# Refining an antibody against the regulator CysL

The starting design is an antibody Fv modelled against the HTH-type transcriptional regulator CysL from Burkholderiaceae, of which this sequence may cover one domain. All structures and binding outcomes here are computed predictions, and none comes from an assay.

Target: MMTPLNWDLCRTFLAVLTEGSLSGAARALGITQPTVGRHIASLEAVLGQTLFTRSQTGLLPTDAAASLRVVTRV

Starting design: VH: QVQLQQSGPELVRPGVSVKISCKGSGYTIKEYGMHWVKQSHAESLEWIGVILGALDWTNYNQKFKDKATMTVDISSSTAYLELARLTSEDSAIYYCARVDEKSKAFAYWGQGTLVTVSS VL: DIVMTQTPKFLLVSAGDKVTITCKASQSVSNLLTWYQQKPGQSPKLLIYYASNRHTGVPDRFTGSGYGTDFTFTISTVQAEDLAVYFCQQRKSSPLTFGGGTKVEIK

Predicted starting complex, target first:
Amino acid sequence: MMTPLNWDLCRTFLAVLTEGSLSGAARALGITQPTVGRHIASLEAVLGQTLFTRSQTGLLPTDAAASLRVVTRV
Amino acid sequence: QVQLQQSGPELVRPGVSVKISCKGSGYTIKEYGMHWVKQSHAESLEWIGVILGALDWTNYNQKFKDKATMTVDISSSTAYLELARLTSEDSAIYYCARVDEKSKAFAYWGQGTLVTVSS
Amino acid sequence: DIVMTQTPKFLLVSAGDKVTITCKASQSVSNLLTWYQQKPGQSPKLLIYYASNRHTGVPDRFTGSGYGTDFTFTISTVQAEDLAVYFCQQRKSSPLTFGGGTKVEIK
Repeated sequence: MMTPLNWDLCRTFLAVLTEGSLSGAARALGITQPTVGRHIASLEAVLGQTLFTRSQTGLLPTDAAASLRVVTRV
Repeated sequence: QVQLQQSGPELVRPGVSVKISCKGSGYTIKEYGMHWVKQSHAESLEWIGVILGALDWTNYNQKFKDKATMTVDISSSTAYLELARLTSEDSAIYYCARVDEKSKAFAYWGQGTLVTVSS
Repeated sequence: DIVMTQTPKFLLVSAGDKVTITCKASQSVSNLLTWYQQKPGQSPKLLIYYASNRHTGVPDRFTGSGYGTDFTFTISTVQAEDLAVYFCQQRKSSPLTFGGGTKVEIK
């Protein structure tokens, strides 16, 4: 039984961090932008932490995202 | 149905440590973040942090980083909060809490654990 | 840290009165603002999430509104069982922070 925190969610998260946008992550992963959005939303829901905020300049990672990056990169 | 059952009240002396438990049922505890919240009095709630057992991931409020240690025992479906070097400032009710997926808000709370540090 | 300033600290009202509680954030939290109710001797209970959405089973008399820094929570017709402390909480950034609470008493 796969957990909600399967490696697909973590991979999507890392791609969004790298690309700086949902659309960039979608292109990098070969999936749709709505799917990227759902993966991030699912990850945020299980953590109870916001990982990205939207600004006029695009997506900004939160401090929670920075700490999560450390454990998901390995 | 999700339920969070906490350990009973603690009366302790200054300088020792205490470890509070929160047993989760009705879901797989390692798959969701377990949050801890301190209530020093009726109008003071403070977020301590969150732990996700599946990734060994924690995110602490820096105010509590040297005071609190969060762990999860997956086999017993129990989360723990350890409070070190207790002082009277640590006397409080401590809650475990989990978010609801739809609201991303604390829909599930333990009943609270009273910690009293005698002076 | 995002400071949540909640006013008033205390309300003494009559059953049937309208209660209005304000929560002000030190920086924008967009709509990531939650309201909780804590009755005496109980754990907090989720009332409103995303600033304005009622949680399942929450009566219509409880409403929330606002965006950014200024948020309002209203009990349209307060009832005796609404005696509680009410808290706002932001979830925009870590650490998650709560307002200082508003104690509502019914005379």

Binder residues are marked HC (heavy chain) or LC (light chain) and numbered sequentially along each chain. Unmarked residues belong to the target.

The Fv sits over the end of a target helix, E44 to L47, and the following loop, G48 to T50. HC G33 and HC H35 hydrogen-bond to the backbone of V46 and L47, and HC K104 forms a salt bridge with E44. CDR-H2 covers L5, L47, L68 and V71, while CDR-L3 reaches T50 and T53. Each design is compared with the parent, the best design so far.

## 1. HC L52V

HC L52, in CDR-H2, rests against L5 and L47. When it is shortened to valine, predicted contact with the target should persist unchanged, so the parent stays.

Valine keeps L47 but loses L5, while HC Y32 and HC E101 gain hydrogen bonds to the backbone of M2 and T3. A smaller branched hydrophobe appears adequate here.

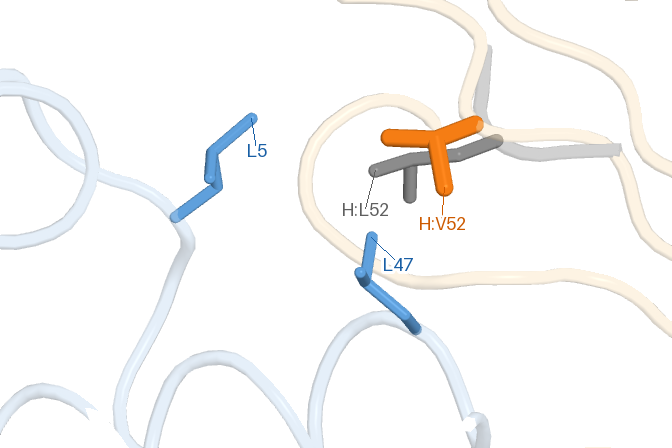
HC L52V beside L5 and L47, with the old side chain gray, the new one orange and target residues blue. These views use one predicted model apiece and draw its polar contacts as dashes; some don't hold up in repeat predictions, and the text doesn't count them.

## 2. LC L32Y

LC L32, in CDR-L1, only grazes T50. Relative to the parent, tyrosine seems to leave predicted complex formation unaffected, and is not adopted.

The ring also just brushes T50, so its extra bulk probably finds little to bury.

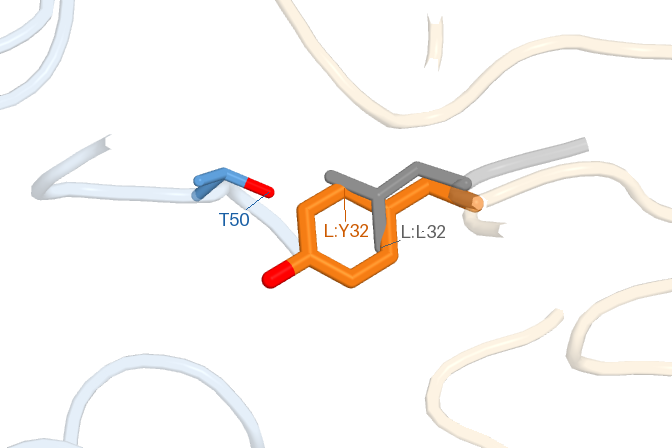
LC L32Y near T50.

## 3. HC V50T + HC V99I

HC V50, in CDR-H2, lies against Q49, and HC V99, in CDR-H3, against G48. If both edits are made, the binder is predicted to bind far worse. The parent stands.

No reliable pose emerges. Threonine adds polarity and isoleucine adds bulk at the center of the site, and either could be responsible.

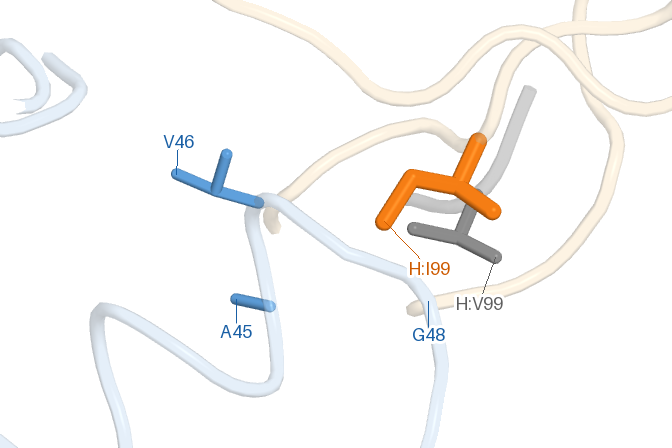
HC V99I with A45, V46 and G48.

## 4. LC K92S

LC K92, in CDR-L3, leans on T53. With serine in its place, modelled binding should hold steady, and the parent is retained.

Serine only skims T50, T53 and T62, which suggests that the lysine contact contributes little.

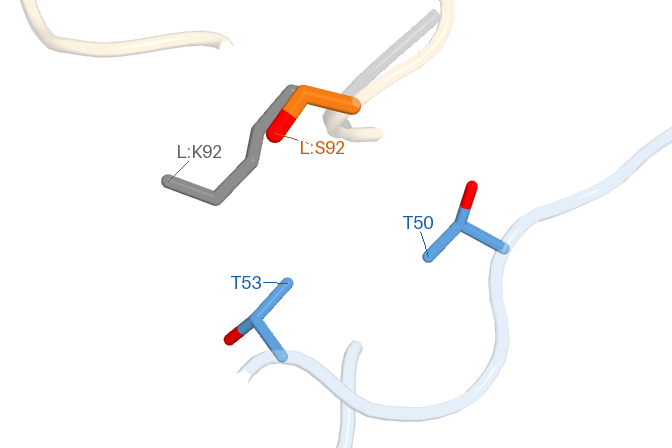
LC K92S near T50 and T53.

## 5. HC E101M

HC E101, in CDR-H3, touches A45. Methionine here seems to favor predicted complex formation, and this design becomes the parent.

The new side chain contacts M2, A45 and V46, and HC K104 gains a hydrogen bond to the backbone of A41. A flexible, nonpolar residue likely suits this surface better than a carboxylate, which is costly to strip of water.

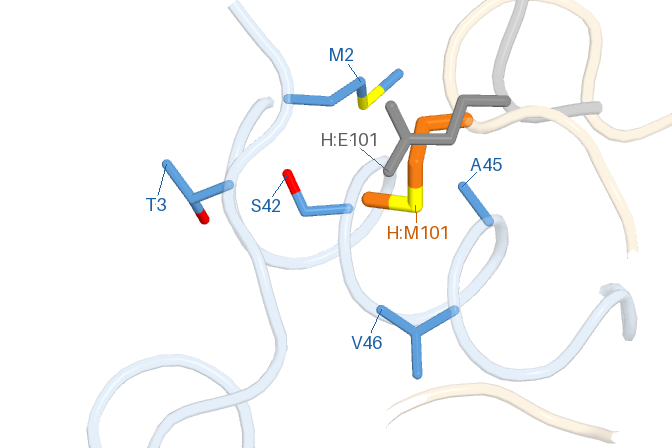
HC E101M among M2, T3, S42, A45 and V46.

## 6. HC V99S

HC V99 sits against G48. If it becomes serine, the binder is expected to bind better, so the edit is carried forward.

Serine hydrogen-bonds to the backbone of A45. LC R91 gains a bond to the backbone of G48, while HC K104 loses its bond to A41. A less obtrusive side chain may simply fit the helix end more easily.

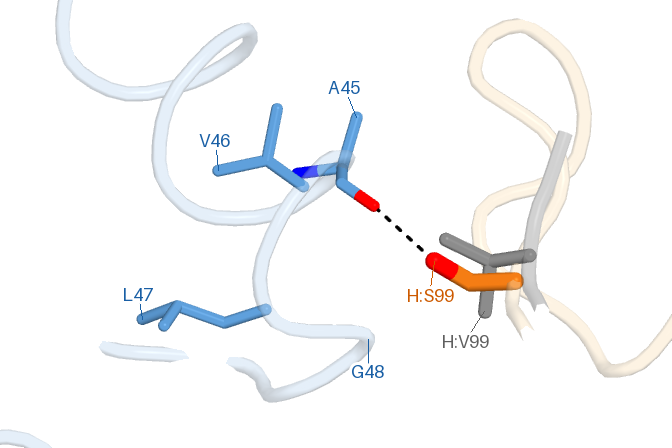
HC V99S beside A45, V46, L47 and G48.

## 7. HC L52Y + HC S99K

HC L52 contacts L5 and L47, and HC S99 bonds to the backbone of A45. When both edits are applied, predicted contact should weaken sharply. Neither is kept.

The complex has no dependable pose. Both replacements are larger, so crowding is plausible, but their effects cannot be separated.

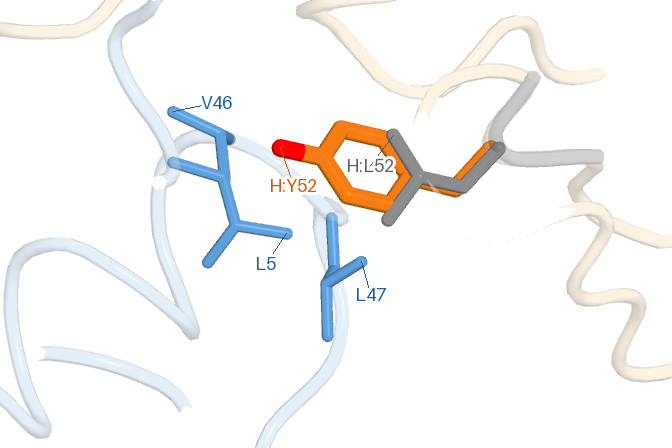
HC L52Y with L5, V46 and L47.

## 8. LC R91Q

LC R91, in CDR-L3, hydrogen-bonds to the backbone of G48 and uses its own backbone to bond to T50. Glutamine seems to leave modelled complex formation as it is, and the parent remains.

The T50 bond survives and the G48 bond goes, while HC L55 picks up V71 and HC M101 picks up S42. The arginine side chain looks dispensable.

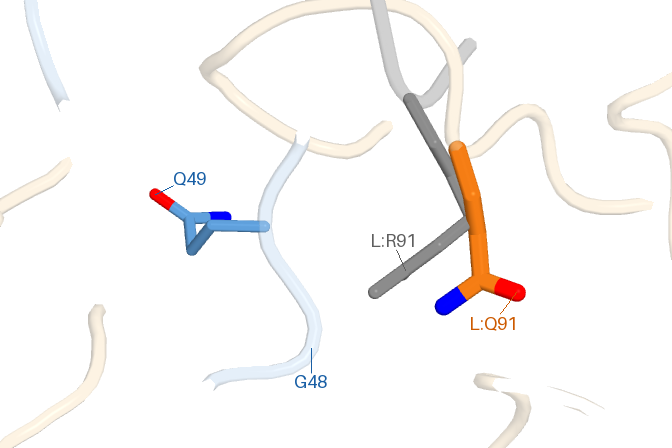
LC R91Q near G48 and Q49.

## 9. HC S99E + LC L96A

HC S99 bonds to the backbone of A45, and LC L96, in CDR-L3, lightly touches G48 and Q49. If both are changed, predicted binding is much worse, and the pair is dropped.

No convincing pose is found. Glutamate may clash with the carbonyl oxygens at the helix end, or alanine may leave a cavity.

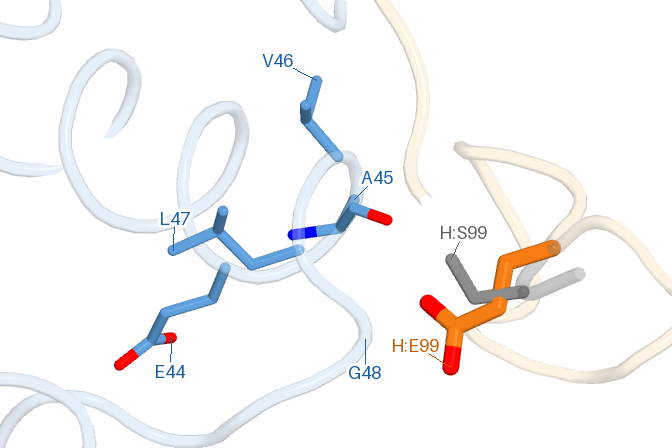
HC S99E with target residues E44 through G48.

## 10. HC L55W

In the current parent, HC L55 of CDR-H2 rests on C10. When tryptophan replaces it, predicted binding should stay about level, so leucine remains.

The indole reaches L5, C10, L43, L68 and T72, and HC E31 settles against L5. There is apparently room for a large ring, but the wider contact brings no clear gain.

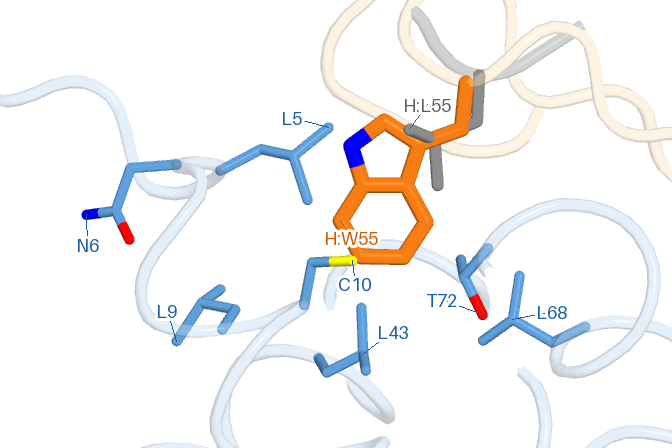
HC L55W among L5, C10, L43, L68 and T72.

## 11. HC L52N

HC L52 lies against L5 and L47. Relative to the parent, asparagine seems to strongly disfavor predicted complex formation, and is discarded.

The model yields no trustworthy pose. Asparagine is close to leaf-shaped leucine in outline, so the likely cause is its polar amide sitting between two hydrophobic target residues.

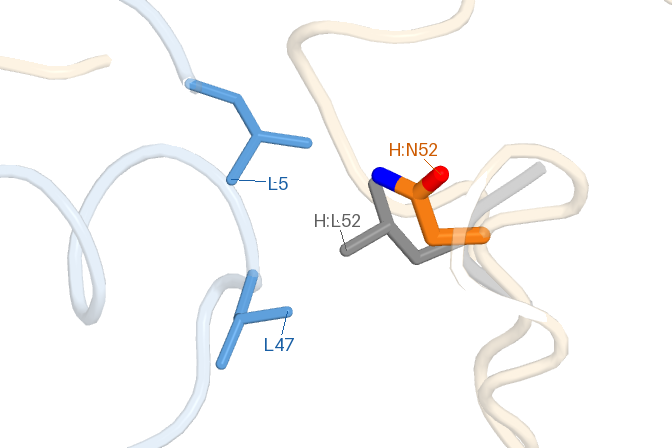
HC L52N laid onto the parent's pose, beside L5 and L47.

## 12. LC K92S

This edit returns, now with HC E101M + HC V99S in place and LC K92 still on T53. If it is made, the binder is expected to bind equally well. The parent is unchanged.

Serine again brushes T50, T53 and T62, while HC E31 meets P4 and HC L55 meets V71. The position appears tolerant in both backgrounds.

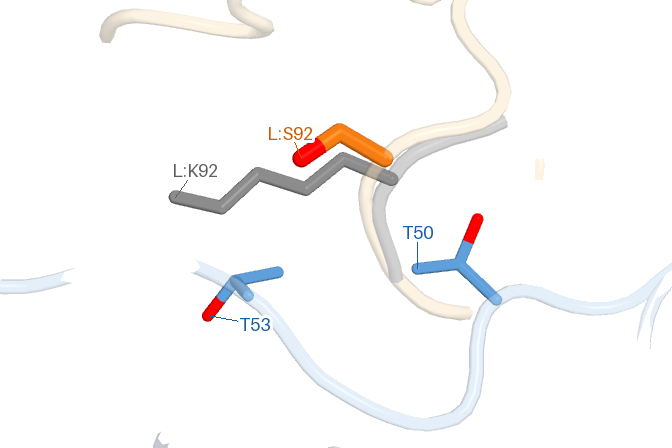
LC K92S beside T50 and T53.

## 13. HC E31I + HC L55V

HC E31, in CDR-H1, grazes L5 and V46, and HC L55 contacts C10. When both edits are applied, modelled binding should weaken greatly, so the parent stays.

Isoleucine rests on P4, valine trades C10 for V71, and HC M101 gains S42. These modest shifts do not explain so large a drop, and neither edit can be singled out.

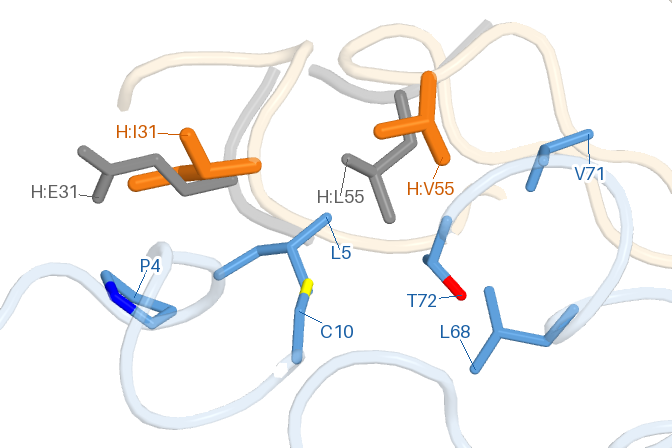
HC E31I + HC L55V with P4, L5, C10 and V71.

## 14. HC E31Y + HC A54F

HC E31 makes only glancing contact with L5 and V46, as does HC A54, in CDR-H2, with L5. Together the edits seem to favor predicted complex formation, giving a new parent.

Tyrosine lies on L5, and phenylalanine on L5, N6 and W7. HC L55 gains W7 and V71, though LC R91 loses its G48 bond. The rings probably bury more of the target's N-terminal segment, with the share of each unknown.

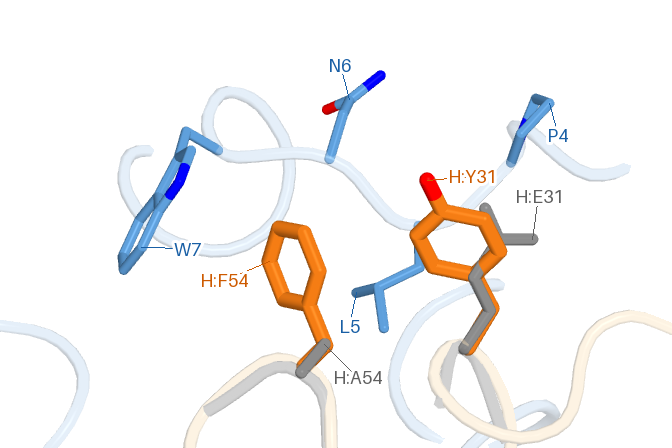
HC E31Y + HC A54F around P4, L5, N6 and W7.

## 15. HC Y31R + LC L96R

HC Y31 rests on L5, and LC L96 skims G48 and Q49. If both become arginine, the binder is predicted to bind worse. The parent is kept.

HC R31 still touches L5 and bonds to its backbone. LC R96 bonds to Q49 and the backbone of G48, while LC S94 loses its bond to Q49. The new hydrogen bonds may not repay the cost of partly burying charge, at either site or both.

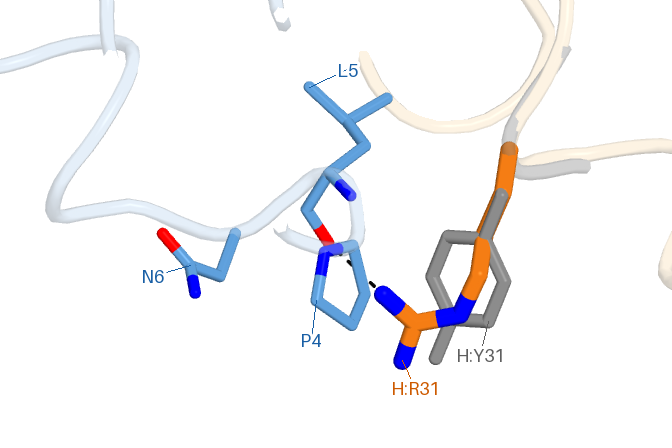
HC Y31R near P4, L5 and N6.

## 16. HC Y32W + HC G53A

HC Y32, in CDR-H1, contacts V46, while HC G53, in CDR-H2, has no consistent target contact. When both edits are applied, predicted contact should strengthen, and both enter the parent.

Tryptophan spans P4 and V46. HC Y31 gains T3 and P4, and HC W57 gains Q49, while HC M101 gives up M2 and V46. The larger ring may improve packing. Alanine has no steady contact either, but could help by stiffening its loop.

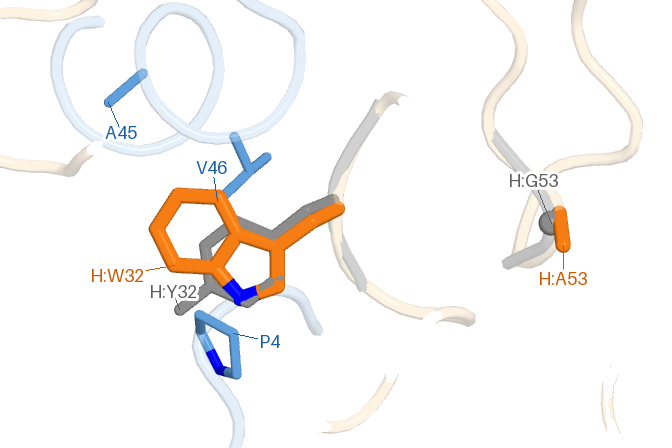
HC Y32W + HC G53A with P4, A45 and V46.

## 17. HC L52P

HC L52 still bridges L5 and L47. Relative to the parent, proline seems to disfavor modelled complex formation, and is not adopted.

Proline keeps only L47. HC F54 gains L43, V46 and L47, but HC Y31 loses P4 and L5, and HC W32 loses P4. Since valine also gave up L5 without a penalty, the likelier cause is proline's backbone constraint disturbing the neighboring rings.

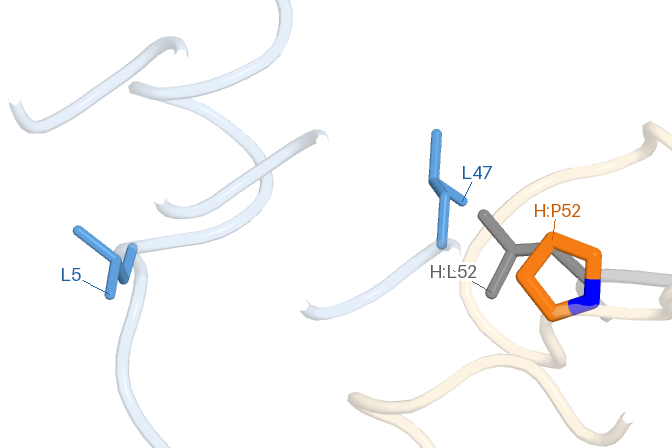
HC L52P beside L5 and L47.

## 18. HC S99P

HC S99 hydrogen-bonds to the backbone of A45. If proline replaces it, the binder is expected to bind equally well, so serine stays.

Proline nestles against G48 and makes no such bond. A compact shape may therefore matter more here than the hydroxyl.

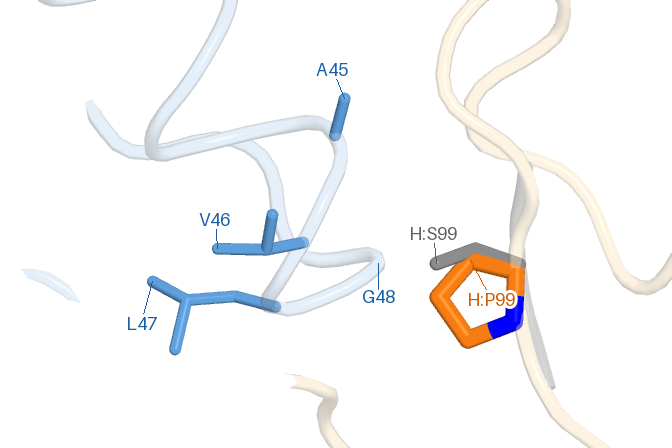
HC S99P beside A45, V46, L47 and G48.

## The resulting design

The best is design 16, carrying HC E31Y + HC Y32W + HC G53A + HC A54F + HC V99S + HC E101M with the original light chain. It is predicted to bind far better than the start, with a confidently modelled interface.

Final design: VH: QVQLQQSGPELVRPGVSVKISCKGSGYTIKYWGMHWVKQSHAESLEWIGVILAFLDWTNYNQKFKDKATMTVDISSSTAYLELARLTSEDSAIYYCARSDMKSKAFAYWGQGTLVTVSS VL: DIVMTQTPKFLLVSAGDKVTITCKASQSVSNLLTWYQQKPGQSPKLLIYYASNRHTGVPDRFTGSGYGTDFTFTISTVQAEDLAVYFCQQRKSSPLTFGGGTKVEIK

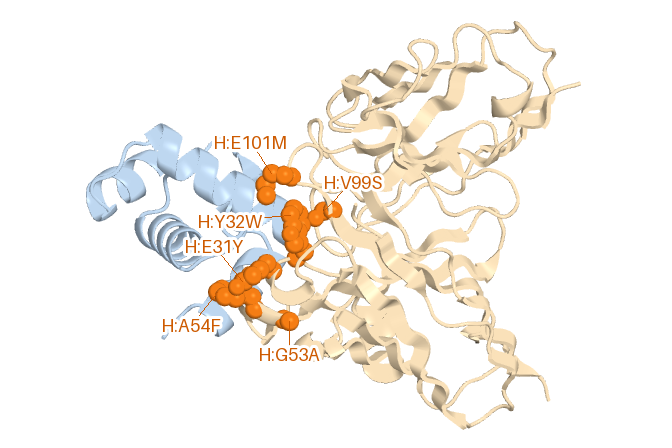
The final complex, with the target pale blue, the binder pale orange and side chains that differ from the start as orange spheres.

## What this target wants from a binder

The predictions favor a close fit around target residues E44 to T50. The anchors present from the start include HC G33 and HC H35 on the backbone, HC W47, HC V50 and HC N59 around Q49, HC W57 across L47, L68 and V71, and HC K104 paired with E44. Most were never edited, so their importance is inferred from contacts.

Around this core, the models favor a branched hydrophobe at HC 52, a compact serine or proline at HC 99, and nonpolar methionine over glutamate at HC 101. Aromatic rings at HC 31, HC 32 and HC 54 cover T3 to N6, though each arrived in a paired edit. HC 55 accepts leucine or tryptophan, and the substitutions tried at LC 32, LC 91 and LC 92 make little predicted difference.

The predictions argue against asparagine or proline at HC 52. Larger or charged residues at HC 99, replacing leucine at LC 96, and the pairs HC E31I + HC L55V and HC Y31R + LC L96R also warrant caution, although all of that evidence comes from combined edits. Extra contacts or hydrogen bonds alone do not ensure better predicted binding.